Mutating a minibinder against the Gorganvirus head-tail joining protein

An arginine near the N-terminus of the target, the head-tail joining protein of Gorganvirus, places a positive charge at one end of the binding site. The site continues along a helix and across neighboring strands and loops, and a 65-residue minibinder meets it with its second and third helices and the loop between them. All structures and effects here come from computer prediction, and none has been confirmed by experiment.

Target sequence: MSRKLSVLNGVTKAIAKTGELLTITRTTTVSDPDKPTLPGQTVVKSFDAMGYIYPKTFWDAGNSQVVSITMVIIDSTQCEFVTQPGDVITDGRGQSFKLLEAQHPRLEGDDMVYIHQVASV

Starting binder: MSEKEILLRKLIEKAKERGFSEEQQMDLYDIFDPIIEAISEDNNVPVVLLESIGDELIKIVEAEQ

Each mutant is built on and compared with the baseline, the best design so far, and its mutations are kept only if it improves on that design. Mutations are always in the binder, and the residues they contact belong to the target.

Mutant 1. In binder helix 2, I31 rests against target R3 and V7, while A38 grazes P105, R106 and M112. What do I31Y and A38L do? Prediction: The pair is predicted to be tolerated, with no clear gain, so the baseline stays. Y31 adds target S6 and L38 settles against M112. Binder D27 and E64 lose their salt bridges to R3, which may offset the added packing.

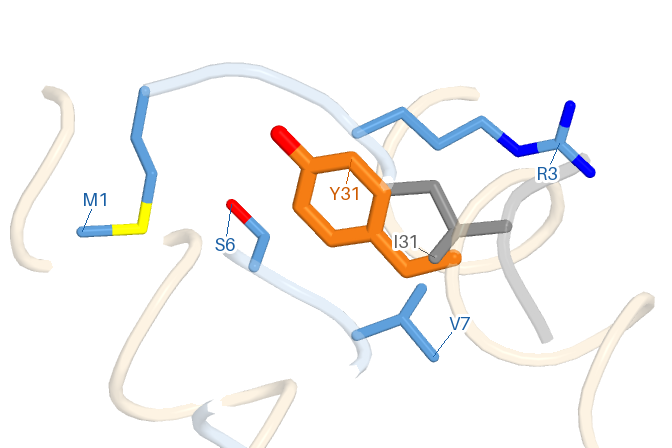
I31Y near target M1, R3, S6 and V7, with the old side chain gray, the new one orange and target residues blue. Only one of the repeated predictions is pictured each time, with dashes for its possible hydrogen bonds; a bond that most other predictions lack is treated as absent in the text.

Mutant 2. Binder P34, in helix 2, has no lasting target contact, and E64, in helix 3, forms a salt bridge with R3. How does P34I with E64Q fare? Prediction: Computed binding goes down. I34 reaches target R3, but Q64 only brushes M1 and S6, and binder D27 also loses its salt bridge. The new packing may not repay the lost charge pairing.

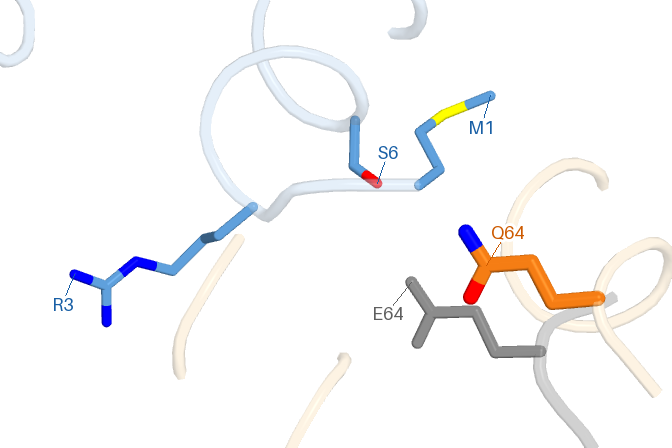
E64Q beside target M1, R3 and S6.

Mutant 3. Binder E37, in helix 2, makes no regular target contact, and A38 skims the P105 loop. What follows from E37S and A38L? Prediction: Predicted affinity decreases. L38 meets target M112, while S37 stays clear of the interface. These contacts do not explain the loss, though serine generally supports a helix less well than glutamate.

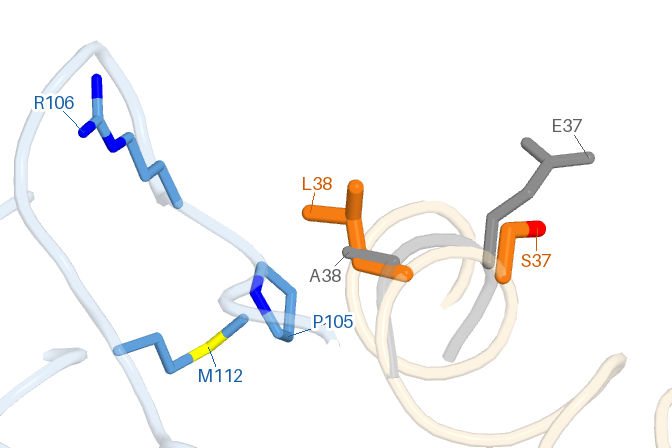
A38L and E37S with target P105, R106 and M112.

Mutant 4. In binder helix 3, V48 lightly touches target T18 and Y52. E56 lies along G10, K13 and A14 and pairs with K17. What is the effect of V48I and E56D? Prediction: The combination is computed to be strongly unfavorable. The binder cannot be placed reliably, so its contacts are unknown. Aspartate keeps the charge but may be too short to cover the helix and reach K17; the larger I48 could also contribute.

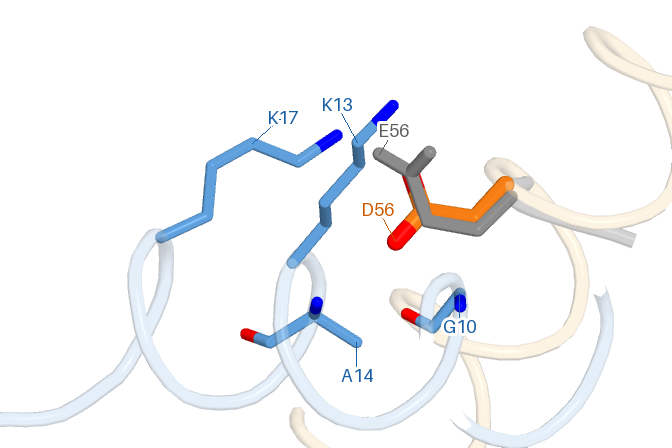
E56D, overlaid on the baseline pose, with target G10, K13, A14 and K17.

Mutant 5. Binder I31 contacts target R3 and V7, and P46, in the connecting loop, nestles against Y52 and Y54. What happens with I31M and P46I? Prediction: Computed binding falls sharply, and the binder's position becomes uncertain. Proline stiffens loops and fits well against aromatic rings, so its removal is a plausible cause, but it is not tested alone.

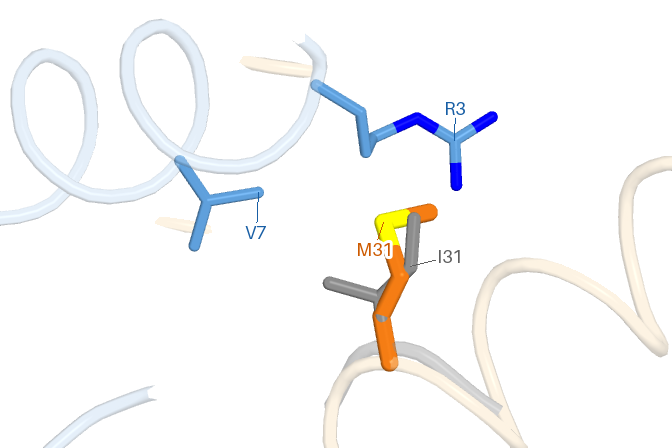
I31M, superimposed on the baseline pose, with target R3 and V7.

Mutant 6. Binder I31 and E64 both touch target R3, the latter through a salt bridge. How do I31Y and E64Q perform together? Prediction: They are predicted to be very damaging. Y31 keeps R3 and V7, but Q64 has no persistent contact. Binder D27 loses its bridge to R3, and N43 its hydrogen bond to Q103. Mutant 1 tolerates the same tyrosine, which casts suspicion on E64Q.

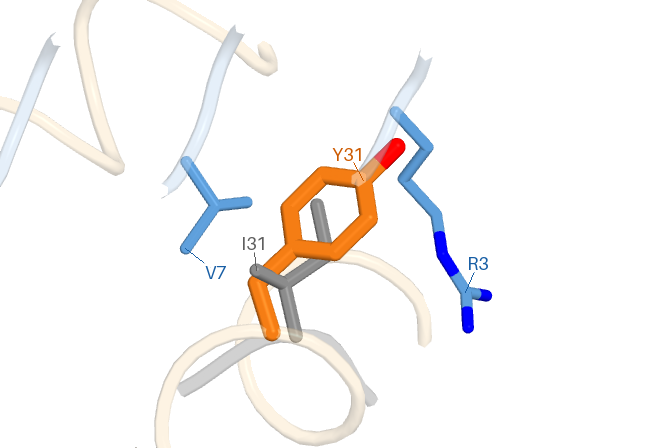
I31Y against target R3 and V7.

Mutant 7. Binder K10, in helix 1, has no regular contact with the target, whereas E64 pairs with R3. What comes of K10E and E64Q? Prediction: Predicted affinity decreases greatly. E10 remains off the interface and Q64 only grazes target R3. The missing salt bridge is the visible change, although the charge reversal could also disturb the binder itself.

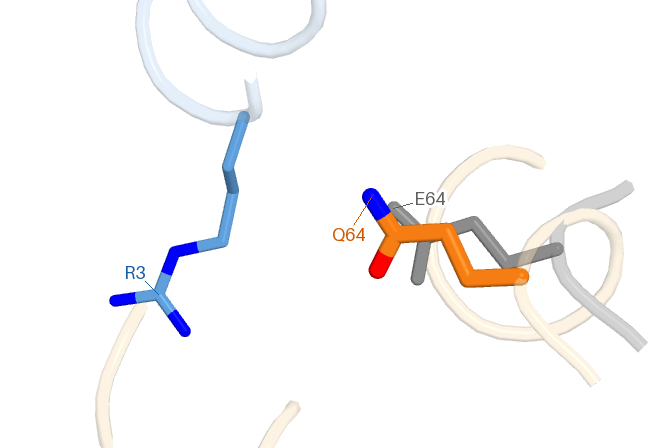
E64Q next to target R3.

Mutant 8. Binder A38 brushes target P105, R106 and M112, and E64 pairs with R3. Where do A38L and E64Q lead? Prediction: Computed binding goes far down. L38 leans on target M112, while Q64 makes only glancing contact with R3 and S6. Losses with several different partners suggest that position 64 prefers glutamate to its neutral amide.

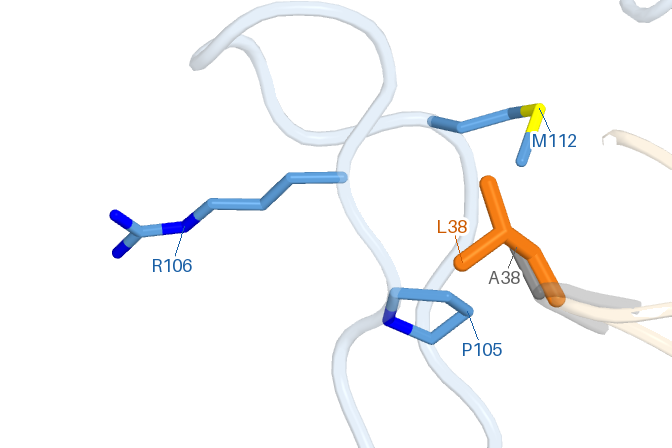
A38L with target P105, R106 and M112.

Mutant 9. Binder V45, in the connecting loop, skims target Y54, I73 and I115, and A38 skims the P105 loop. What do A38L and V45I bring? Prediction: The pair is computed to be highly unfavorable. L38 contacts target M112, I45 contacts Y54, and binder I35 and I53 gain V7 and V11, respectively. Added contacts leave the drop unexplained; perhaps the loop accommodates extra bulk poorly.

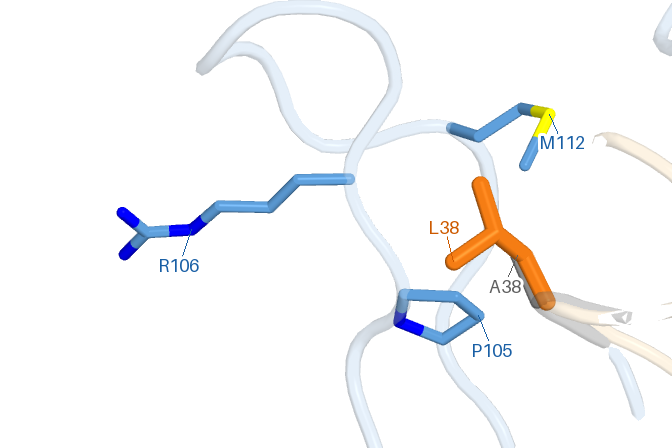
A38L facing target P105, R106 and M112.

Mutant 10. In binder helix 3, L49 sits among target A14, I15 and I73, and E56 forms a salt bridge with K17. What is expected of L49F and E56D? Prediction: Predicted affinity drops steeply, and no dependable binding position emerges. The rigid ring may crowd this hydrophobic patch, but E56D also appears in mutant 4, with the same result, so either mutation could be responsible.

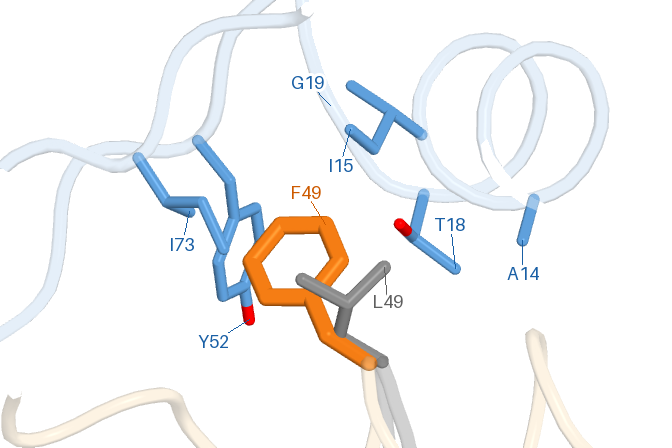
L49F, overlaid on the baseline pose, among target A14, I15, T18, Y52 and I73.

Mutant 11. In binder helix 2, A38 grazes the target's P105 loop and I39 contacts P105 and M112. How do A38W and I39Y change binding? Prediction: They are predicted to be severely damaging. W38 meets target R106 and L107, and Y39 meets P105 and V113, while binder positions 35 and 39 lose M112. Two large rings may prevent the helix from seating well.

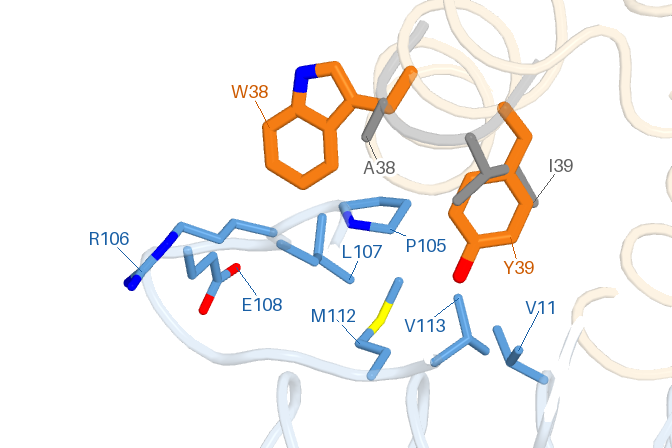
I39Y and A38W with target P105, R106, L107, M112 and V113.

Mutant 12. Binder L49 touches target A14, I15 and I73, and S52, a helical turn later, touches A14. What results from L49V and S52D? Prediction: Computed binding goes down. V49 trades those partners for target T18 and Y52. D52 keeps A14, adds K17 and hydrogen-bonds to T18. The shorter valine probably leaves the hydrophobic patch underfilled, though the aspartate may carry its own cost.

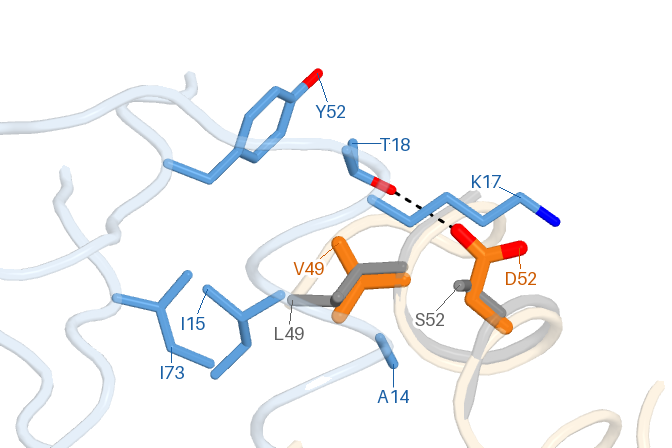
L49V and S52D with target A14, I15, K17, T18, Y52 and I73.

Mutant 13. Binder I35, in helix 2, lies against target M112, and A38 brushes the P105 loop. What about I35L with A38Q? Prediction: Predicted affinity is essentially unchanged, and the starting design remains the baseline. L35 keeps M112 and gains V7, which binder I31 loses. Q38 only skims P105, R106 and L107. Packing seems to be redistributed more than increased.

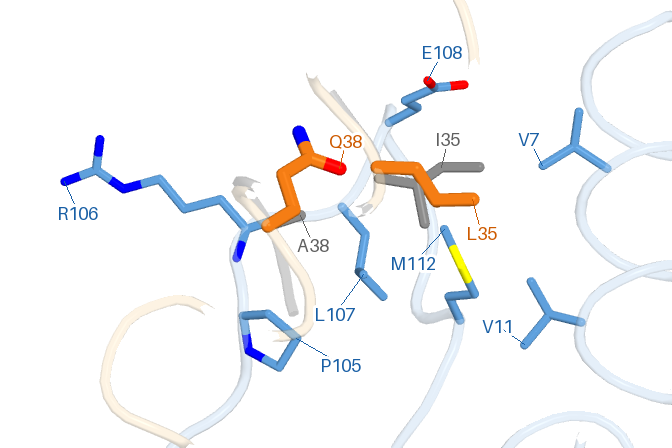
A38Q and I35L with target V7, P105, R106, L107 and M112.

Mutant 14. Binder P34 has no lasting target contact, and A38 grazes P105, R106 and M112. What do P34I and A38L do together? Prediction: Predicted affinity increases, and this mutant becomes the baseline. I34 contacts target R3, V7 and L107, while L38 contacts P105 and L107. Binder I35 shifts from M112 to V7 and V11, I31 trades R3 for S6, and D27 loses its salt bridge. Neither mutation brings a gain with its earlier partners, so they may cooperate, forming a hydrophobic ridge between the target's helix and loop.

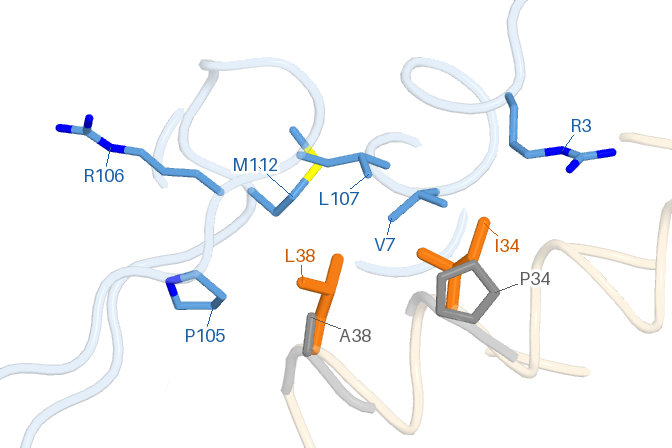
A38L and P34I with target R3, V7, P105 and L107.

Mutant 15. In the new baseline, binder I31 touches target S6 and V7, and L57, in helix 3, touches G10. How do I31M and L57Y fare? Prediction: The pair is computed to be strongly unfavorable. M31 contacts target R3, V7 and L107, and Y57 contacts S6 and V7. Binder I34 loses R3 and V7, and I35 loses V11, suggesting that the new side chains displace helix 2's packing.

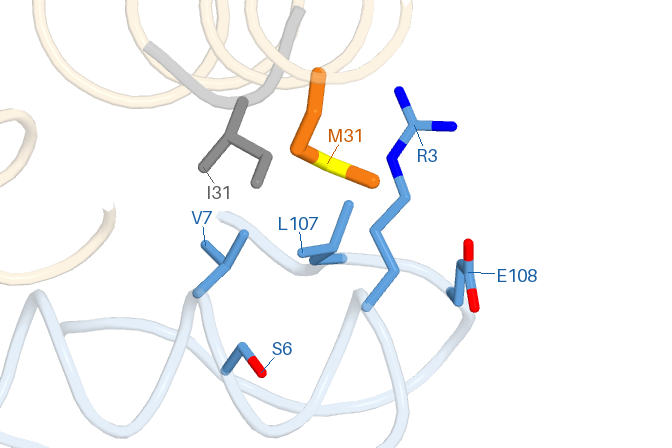
I31M with target R3, S6, V7 and L107.

Mutant 16. Binder I31 rests on target S6 and V7, and I35 on V7 and V11. What is the outcome of I31Y and I35V? Prediction: The pair is predicted to be advantageous and is carried forward. Y31 spans target R3, S6 and V7, while V35 touches V7 and V11 only lightly. Binder I39 gains V113, E56 gains G10, and I60 trades M1 for S6. The smaller valine may leave room for the ring and its neighbors to settle, but neither mutation is isolated.

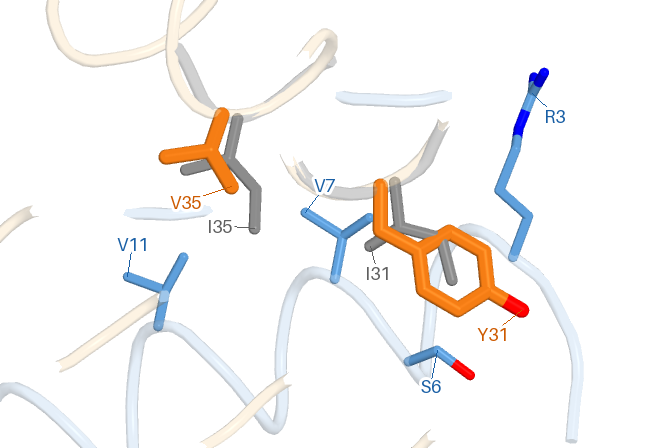
I31Y and I35V with target R3, S6, V7 and V11.

Mutant 16 is the best design overall. It carries I31Y, P34I, I35V and A38L, its modelled interface is confident, and its predicted binding is far better than the starting design's.

Final binder: MSEKEILLRKLIEKAKERGFSEEQQMDLYDYFDIVIELISEDNNVPVVLLESIGDELIKIVEAEQ

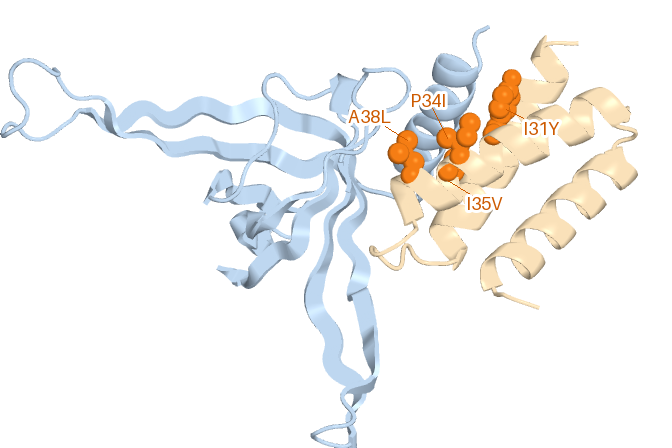
The final complex, with the target pale blue, the binder pale orange and side chains that differ from the start as orange spheres.

Against this target, the predictions favor a hydrophobic face on binder helix 2: tyrosine at 31 over target R3, S6 and V7, isoleucine at 34 between V7 and L107, a small valine at 35, leucine at 38 against L107, and isoleucine at 39 against V11 and V113.

They also favor retaining the binder's connecting loop, where D42 and N43 make backbone hydrogen bonds to target K56 and Y54, N43 bonds to Q103, and P46 rests against Y52 and Y54. In binder helix 3, the preferred residues are leucine at 49 against target A14 and I15, glutamate at 56 paired with K17, and glutamate at 64. That glutamate ends up hydrogen-bonded to S6, so its original salt bridge with R3 appears dispensable.

The predictions disfavor mutants containing E64Q, E56D or I31M, paired aromatics at 38 and 39, tyrosine at 57, isoleucine at 45 or 46, or phenylalanine or valine at 49. Because every mutation is tested with a partner, these cautions apply most firmly to the combinations tried.